# A helical minibinder against a zinc/iron-chelating domain-containing protein

We begin with a 92-residue minibinder that laid its first and third helices against its target, a zinc/iron-chelating domain-containing protein from Candidatus Woesearchaeota. The structures and outcomes that follow were computed, so however plausible, they remain untested predictions.

Target sequence: MKQEKFETENIVSVMISKNTPEEEVEKLGKECTRCNHCCRIDSGILFEDDVTRIADWMRLPRDEFIKNYLDPHERFNTKCWKLKQIKEDNKPYGRCILLDETGCSVHEIKPKYCRLLSTVSRHGQQLAVWFALNYFVNPDDPESIRQWAQYTKTHPTIPGGKLHELVQDRERLQRILNYEE

Starting binder: SPEEEITEAAEELRRIAKEFDKVLDKVHKDEEIDEEVLKRIKRKLERLIRRLERMLKNPDLTPEQREMVERIIQLAKHLKHNTEMLLIIFFN

This is the structural model for those sequences.
Amino acid sequence: MKQEKFETENIVSVMISKNTPEEEVEKLGKECTRCNHCCRIDSGILFEDDVTRIADWMRLPRDEFIKNYLDPHERFNTKCWKLKQIKEDNKPYGRCILLDETGCSVHEIKPKYCRLLSTVSRHGQQLAVWFALNYFVNPDDPESIRQWAQYTKTHPTIPGGKLHELVQDRERLQRILNYEE
Amino acid sequence: SPEEEITEAAEELRRIAKEFDKVLDKVHKDEEIDEEVLKRIKRKLERLIRRLERMLKNPDLTPEQREMVERIIQLAKHLKHNTEMLLIIFFN
Repeated sequence: MKQEKFETENIVSVMISKNTPEEEVEKLGKECTRCNHCCRIDSGILFEDDVTRIADWMRLPRDEFIKNYLDPHERFNTKCWKLKQIKEDNKPYGRCILLDETGCSVHEIKPKYCRLLSTVSRHGQQLAVWFALNYFVNPDDPESIRQWAQYTKTHPTIPGGKLHELVQDRERLQRILNYEE
Repeated sequence: SPEEEITEAAEELRRIAKEFDKVLDKVHKDEEIDEEVLKRIKRKLERLIRRLERMLKNPDLTPEQREMVERIIQLAKHLKHNTEMLLIIFFN
């Protein structure tokens, strides 16, 4: 009975959870076909190891890469970098600074964010939530949890991403949500 | 019965997901896609989500049935978000 219901639901899609291994997540995301749709409306997020790796690939000093290509960024109270966006007239969004006439100039060594997520994917939003839970949300940081709580008011989560799953001590969770930590 | 209703909802979501996959196939082949197909997918998902949310109000659901309904709702909301993103990307 439980096995049959689970199999019926899985005909729809593979269900990912917070604990799904990164290599399985990567398989679920379609490999970029260089269609450039994602890169025309947004830009990638980089962590410190992405910065080093991509600057080296581009043969730029790290500080020069940061200055010319990145803006400081923060999600769920976790600091990171975001590739600059170039705004085009008549659009509320901008293309990634690394997008040129032939596509993404760092396609071969894309930031982890760009490698794992695709907005032109059946799993797109699930992958974005997985990434947030594994790279941005910090259950030991009360402010990170409060920001996640706000996010999930308007966005679905995945198994492992509910507040009581992230902070299992219910008294602590209540203190966090009441700004007592 | 709740069991039959849950099964029917899961099958409907499967059908909608197949419609979405056909649009994605065209996107990846750089073929033209149809805004009205995406709008239809979105409307089907909105109706399915409302149906499932009403189902959650049934006090006769077992804990297992309630969990299954909630999971189908989450999957439907994820697919709706993906559909909305394609609408933004291609049709603003």

On binder helix 1, F20, L24, V27 and H28 lined the target's V120–R122 loop, and D21 formed a salt bridge with target R122. On helix 3, binder H78 sat among target Q125, Q126, P156 and T157, while binder I89 reached target H37 and I41.

Each mutant was compared with the reference, meaning the best design so far, initially this one. Substitutions always refer to the binder.

## Around the target's V120–R122 loop

The D21→E, L86→Y mutant was built from the reference, and it was predicted to be the weaker binder. The longer glutamate lost the salt bridge to target R122. The tyrosine stayed against target V120 and hydrogen-bonded to its backbone, but binder F20 and L24 lost packing along that loop. Keeping the charge was apparently not enough to keep the geometry, though either substitution could have been responsible.

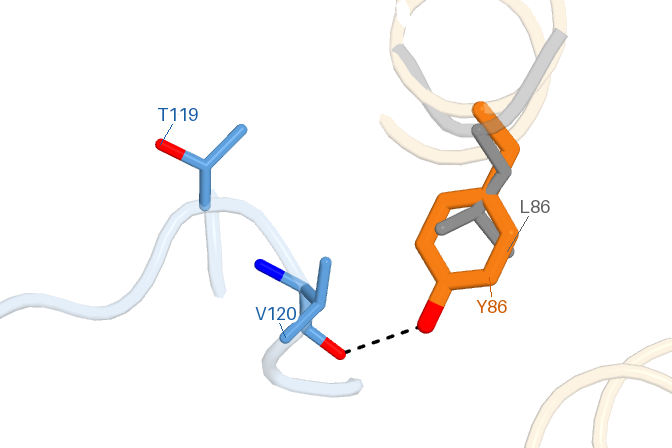
Binder L86→Y beside target T119 and V120, with the old side chain in gray, the new one in orange and target residues in blue. Throughout, dashed lines are the polar contacts of just the one model drawn; the text counts only contacts that most of the models share.

Computationally, the binder carrying E3→D and F20→K bound comparably to the reference. Neither acid at position 3 held a steady contact. The lysine only grazed target R122, where the phenylalanine had rested, but binder D25 gained a salt bridge to that arginine, perhaps offsetting the loss.

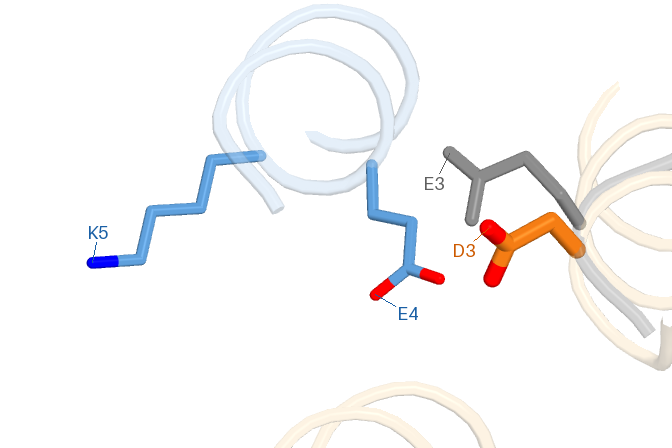
Binder E3→D with target E4 and K5.

With R14→F, L24→Q, M68→Q and I72→M, the complex was expected to form less readily. Binder position 14 switched from target V12 to I11, while positions 68 and 72 stayed out of steady contact. Glutamine at 24 let go of target V120, and binder H28 lost its hydrogen bond to that valine's backbone. A polar amide was plausibly a poorer partner for valine than leucine had been.

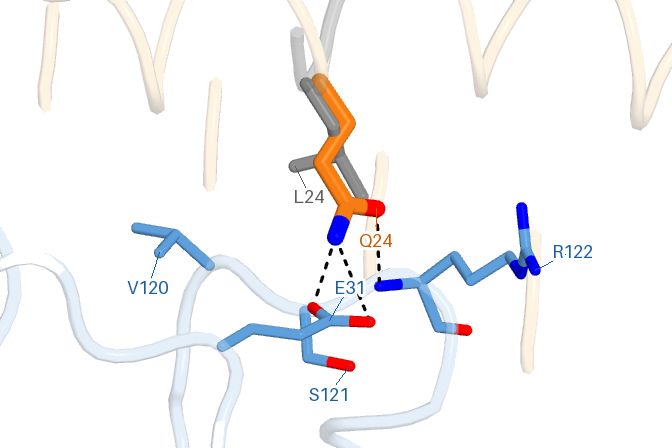
Binder L24→Q with target V120, S121 and R122.

## Target Q125 and Q126, and the N-terminal stretch

Mutant E70→M, H78→T, assessed against the target, showed a predicted loss in affinity. Position 70 gave up only a glancing contact with target K162. Threonine at 78 still touched target Q125 and Q126, but lost P156 and the hydrogen bonds to Q125 and the T157 backbone. It was probably too short to span the site.

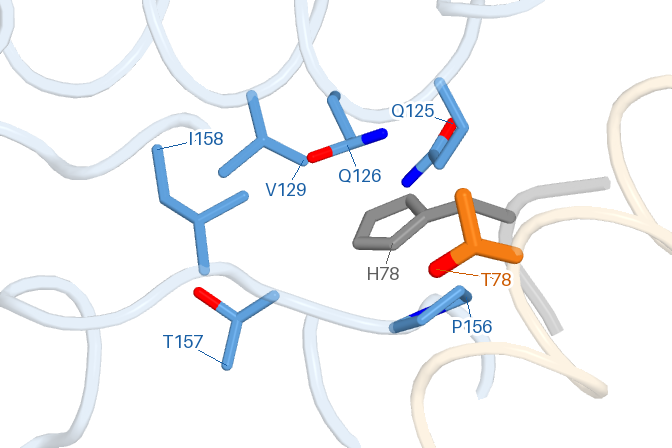
Binder H78→T with target Q125, Q126, P156 and T157.

Built from the same reference, the E3→D, A17→S mutant was neither stronger nor weaker in the model. Position 3 again had no steady partner. The alanine had merely brushed target V12 and R122, and the serine engaged neither, so there seemed little to lose.

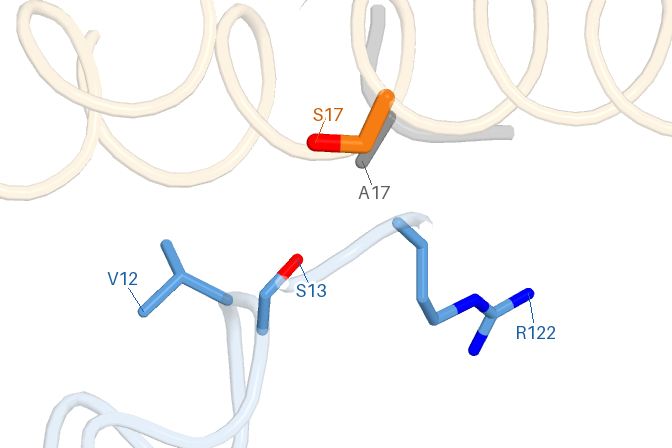
Binder A17→S with target V12, S13 and R122.

In the calculations, the binder carrying L75→Y and N82→H bound less favorably than the reference. Position 75 moved from target M15 to Q126. Position 82 traded hydrogen bonds with the backbone of target R122 and Q125 for bonding to that of T119. Notice that binder V27, H28 and L86 also lost their hold on target V120, suggesting that the new rings disturbed the fit well beyond their own sites.

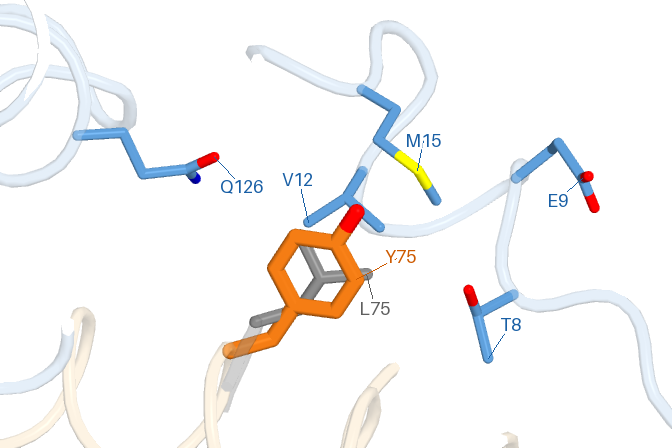
Binder L75→Y with target V12, M15 and Q126.

After M68→R and R71→Q, the complex was predicted to form as readily as before. Position 68 had no lasting contact either way, and position 71 lost touch with target M15. That contact apparently contributed little here.

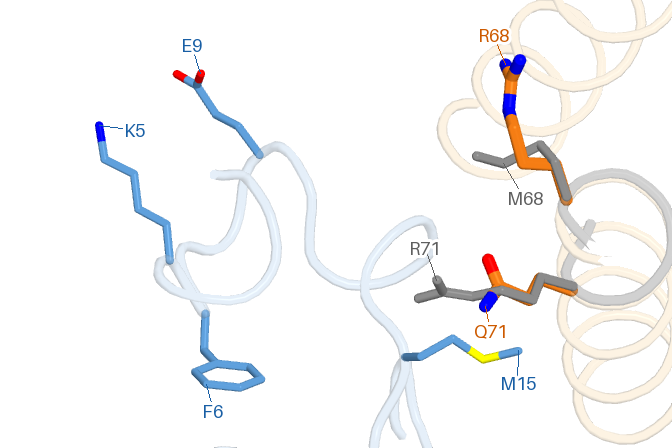
Binder R71→Q and M68→R with target K5, F6, E9 and M15.

Mutant E3→Q, L52→A showed essentially no change in computed affinity. The glutamine skimmed target K5, and binder Q74 picked up target M15. Position 52, on helix 2, engaged the target neither before nor after.

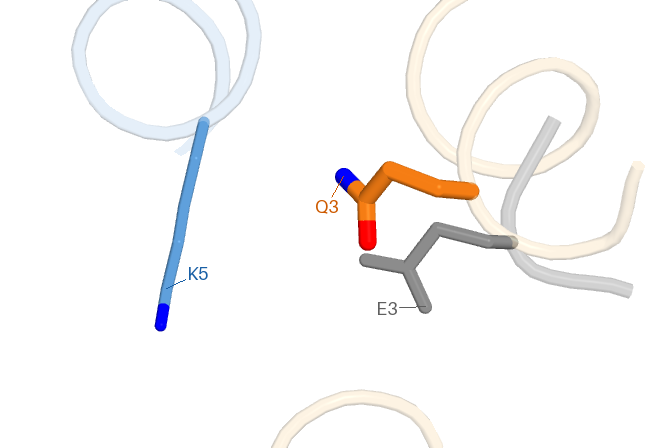
Binder E3→Q with target K5.

## Target H37, I41 and neighboring V120

The K77→G, I89→H mutant, again made from the starting design, was modelled as the weaker binder. Glycine gave up most of the contact with target P156, and it also tends to destabilize helices. The histidine kept target I41 and gained a backbone hydrogen bond with target Y93, but lost target H37. Thinner packing at either site could explain the result.

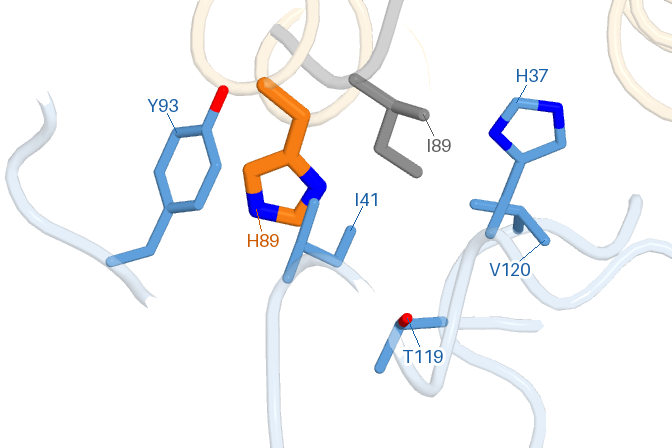
Binder I89→H with target H37, I41 and Y93.

Computationally, the binder carrying D21→S, Q65→E, K77→Y and L86→E bound unfavorably compared with the reference. The tyrosine kept contact with target P156, and glutamate at 65 just reached target M1. Serine lost the salt bridge to target R122, while glutamate at 86 left target V120 to hydrogen-bond with target H37. The binder shifted, and its V27 and H28 also released that valine. Losing both an ion pair and nonpolar packing probably outweighed the new bond.

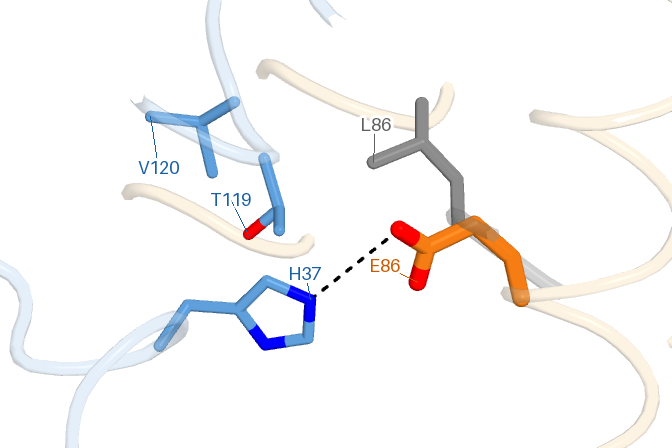
Binder L86→E with target H37, T119 and V120.

With L13→I, L24→D, Q65→Y and R71→K, the complex was expected to form less readily. The isoleucine and tyrosine found target I11 and F6, respectively, while the lysine only grazed target M15. Aspartate at 24 made a salt bridge with target K30 but abandoned V120 and R122. As with glutamine at 24, binder H28 lost its hydrogen bond to target V120, again suggesting that leucine helped seat this loop.

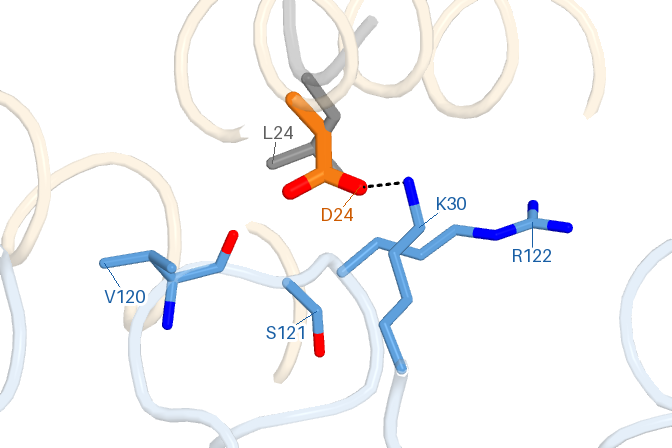
Binder L24→D with target K30, V120, S121 and R122.

## From target V120 across to P156

Mutant E3→R, F20→W, H78→N, L86→F left predicted affinity about unchanged. The arginine brushed target M1, and the tryptophan lay against target S121 and R122. Unlike threonine, asparagine at 78 preserved the contact with target P156 and the bond to the T157 backbone, although it too lost the Q125 hydrogen bond. Phenylalanine kept a nonpolar face on target V120. The contacts that mattered seem to have survived.

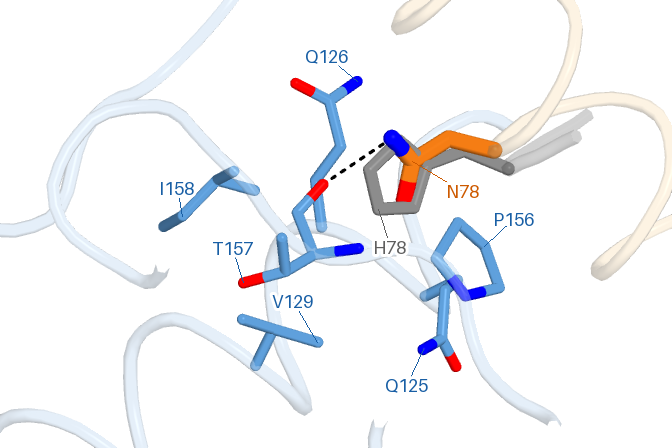
Binder H78→N with target Q125, Q126, P156 and T157.

The H28→W, R71→M, L75→N, H81→S mutant was built from the reference and came out as the weaker binder in the prediction. Tryptophan kept the bond to the target's V120 backbone and added contact with K30, and serine still touched target Q125. But positions 71 and 75 both left target M15, the methionine for target T8 and the asparagine for target V12 and Q126. Binder H78 also lost packing against target Q125. Uncovering the target's methionine may have contributed.

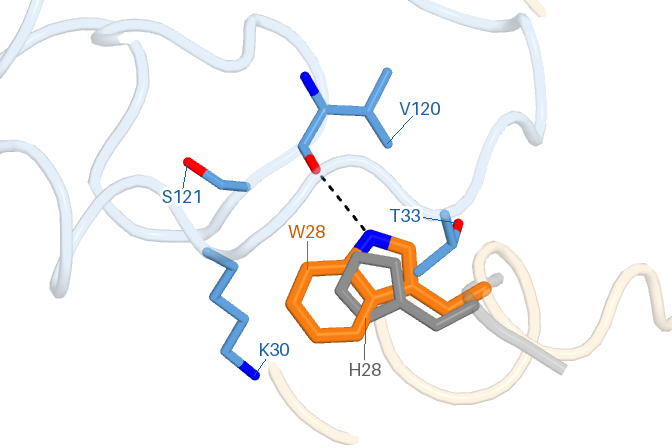
Binder H28→W with target K30, T33, V120 and S121.

In the model, the binder carrying K18→I and H78→R bound far less favorably than the reference. No reliable bound arrangement emerged, so there were no new contacts to explain why. Binder K18 had made no steady contact, whereas H78 had been central. A long, charged arginine may not have fitted there, but it was never tested alone.

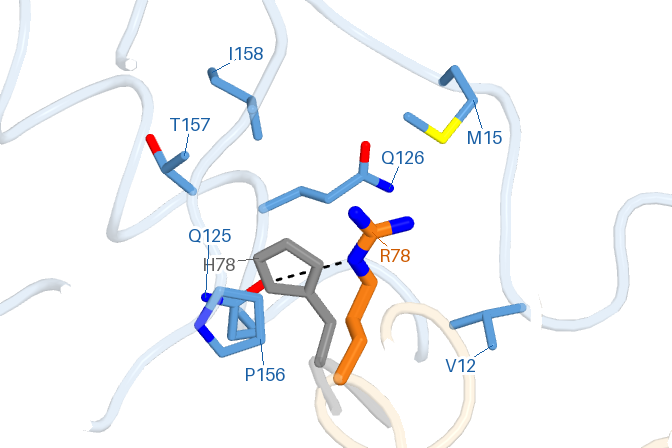
Binder H78→R with target Q125, Q126, P156 and T157.

When the binder underwent H78→M and H81→M, its complex was predicted to form more readily. Methionine at 78 gave up the histidine's hydrogen bonds, yet nestled against target Q125, Q126, P156, T157 and I158. Methionine at 81 kept target Q125 and extended to H155 and P156. Flexible, uncharged side chains seem to have filled this surface better, although the credit belongs to the pair. This mutant became the reference.

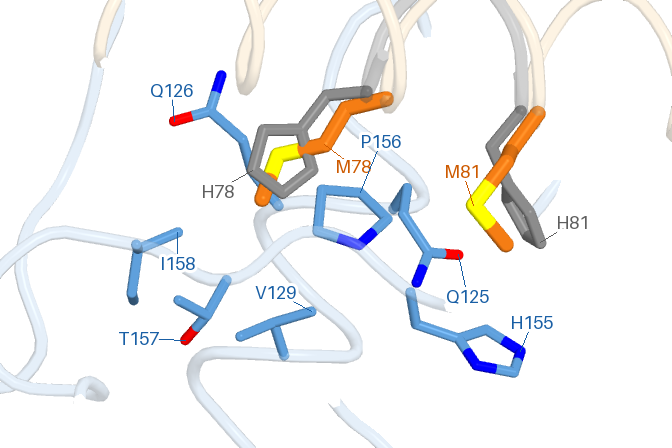
Binder H78→M and H81→M with target Q125, Q126, H155, P156, T157 and I158.

## Target S13, M15 and the backbone around R122

Adding A17→E and Q74→L to that reference gave a predicted gain in affinity. Where alanine had hardly reached target R122, glutamate lay against it, formed a salt bridge and also hydrogen-bonded to target S13. It offered length and charge that the earlier serine lacked. Leucine at 74 lost the bond to the target's T157 backbone but touched both M15 and P156, plausible partners for a nonpolar side chain. Both substitutions were carried forward.

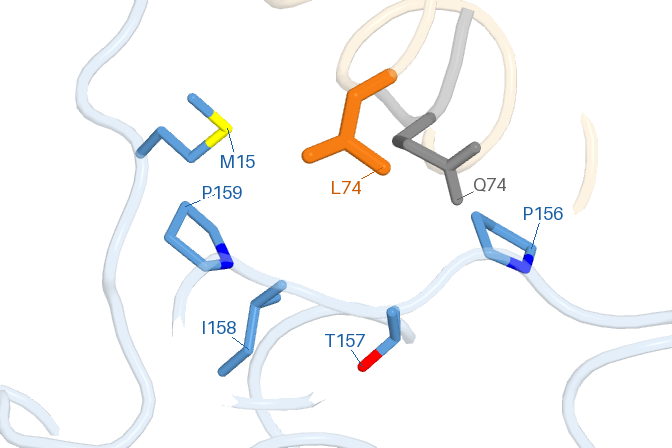
Binder Q74→L with target M15, P156 and T157.

The E3→Q, E4→R, R71→K, N82→Q mutant was built from this updated reference, and it was predicted to be the stronger binder. Position 3, by then resting on target F6, moved to target E4 and hydrogen-bonded with T8. The new arginine only skimmed target E4. Lysine at 71 kept target V12 and M15 but lost a bond to the S13 backbone.

Glutamine at 82 retained the bond to the target's Q125 backbone, exchanged that to R122 for bonds to the T119 and S121 backbone, and touched G124. Its extra methylene may have placed the amide better within the loop, though its effect was not isolated. All four substitutions were kept.

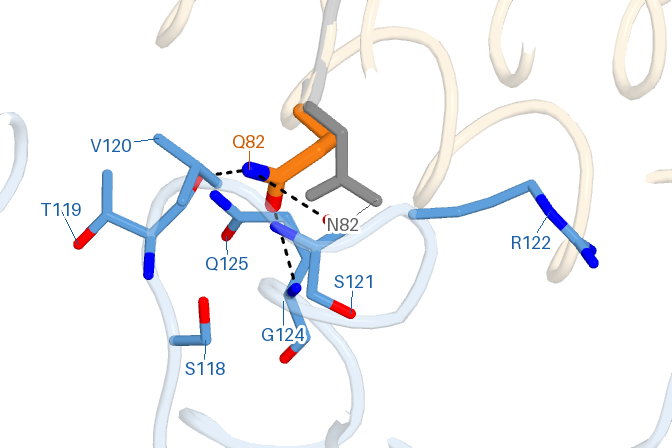
Binder N82→Q with target T119, S121, R122, G124 and Q125.

## The whole interface

That mutant was the best overall, with far better predicted binding than the start. It carried E3→Q, E4→R, A17→E, R71→K, Q74→L, H78→M, H81→M and N82→Q.

Final binder: SPQREITEAAEELRRIEKEFDKVLDKVHKDEEIDEEVLKRIKRKLERLIRRLERMLKNPDLTPEQREMVEKIILLAKMLKMQTEMLLIIFFN

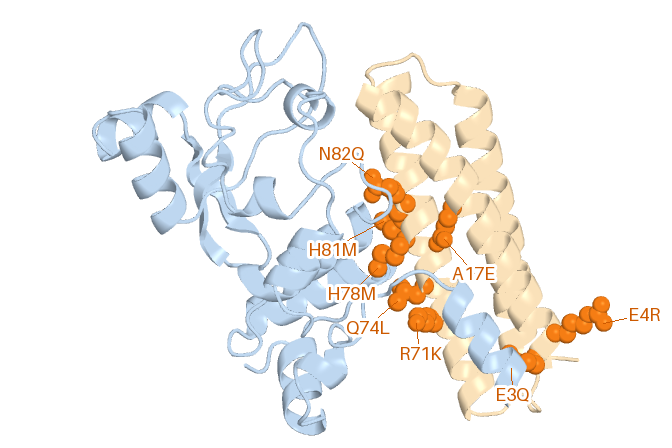
The final complex, with the target in pale blue, the binder in pale orange and side chains that differ from the start as orange spheres.

So what did this target want? Substitutions always came in groups, so these preferences are inferences. On binder helix 3, the predictions favored leucine at 74 and 75 by target M15, methionine at 78 and 81 between target Q125 and P156, and glutamine at 82 to bond with the loop backbone. On helix 1, they favored glutamate at 17 and aspartate at 21, both paired with target R122. Around target V120 and I41, they favored keeping binder positions 24, 27, 86 and 89 nonpolar, with a hydrogen-bond donor at 28.

They disfavored mutants with polar residues at 24, tyrosine or glutamate at 86, and threonine or especially arginine at 78. Designs that gained a new polar contact while loosening their hold on target V120 repeatedly fared worse in the model.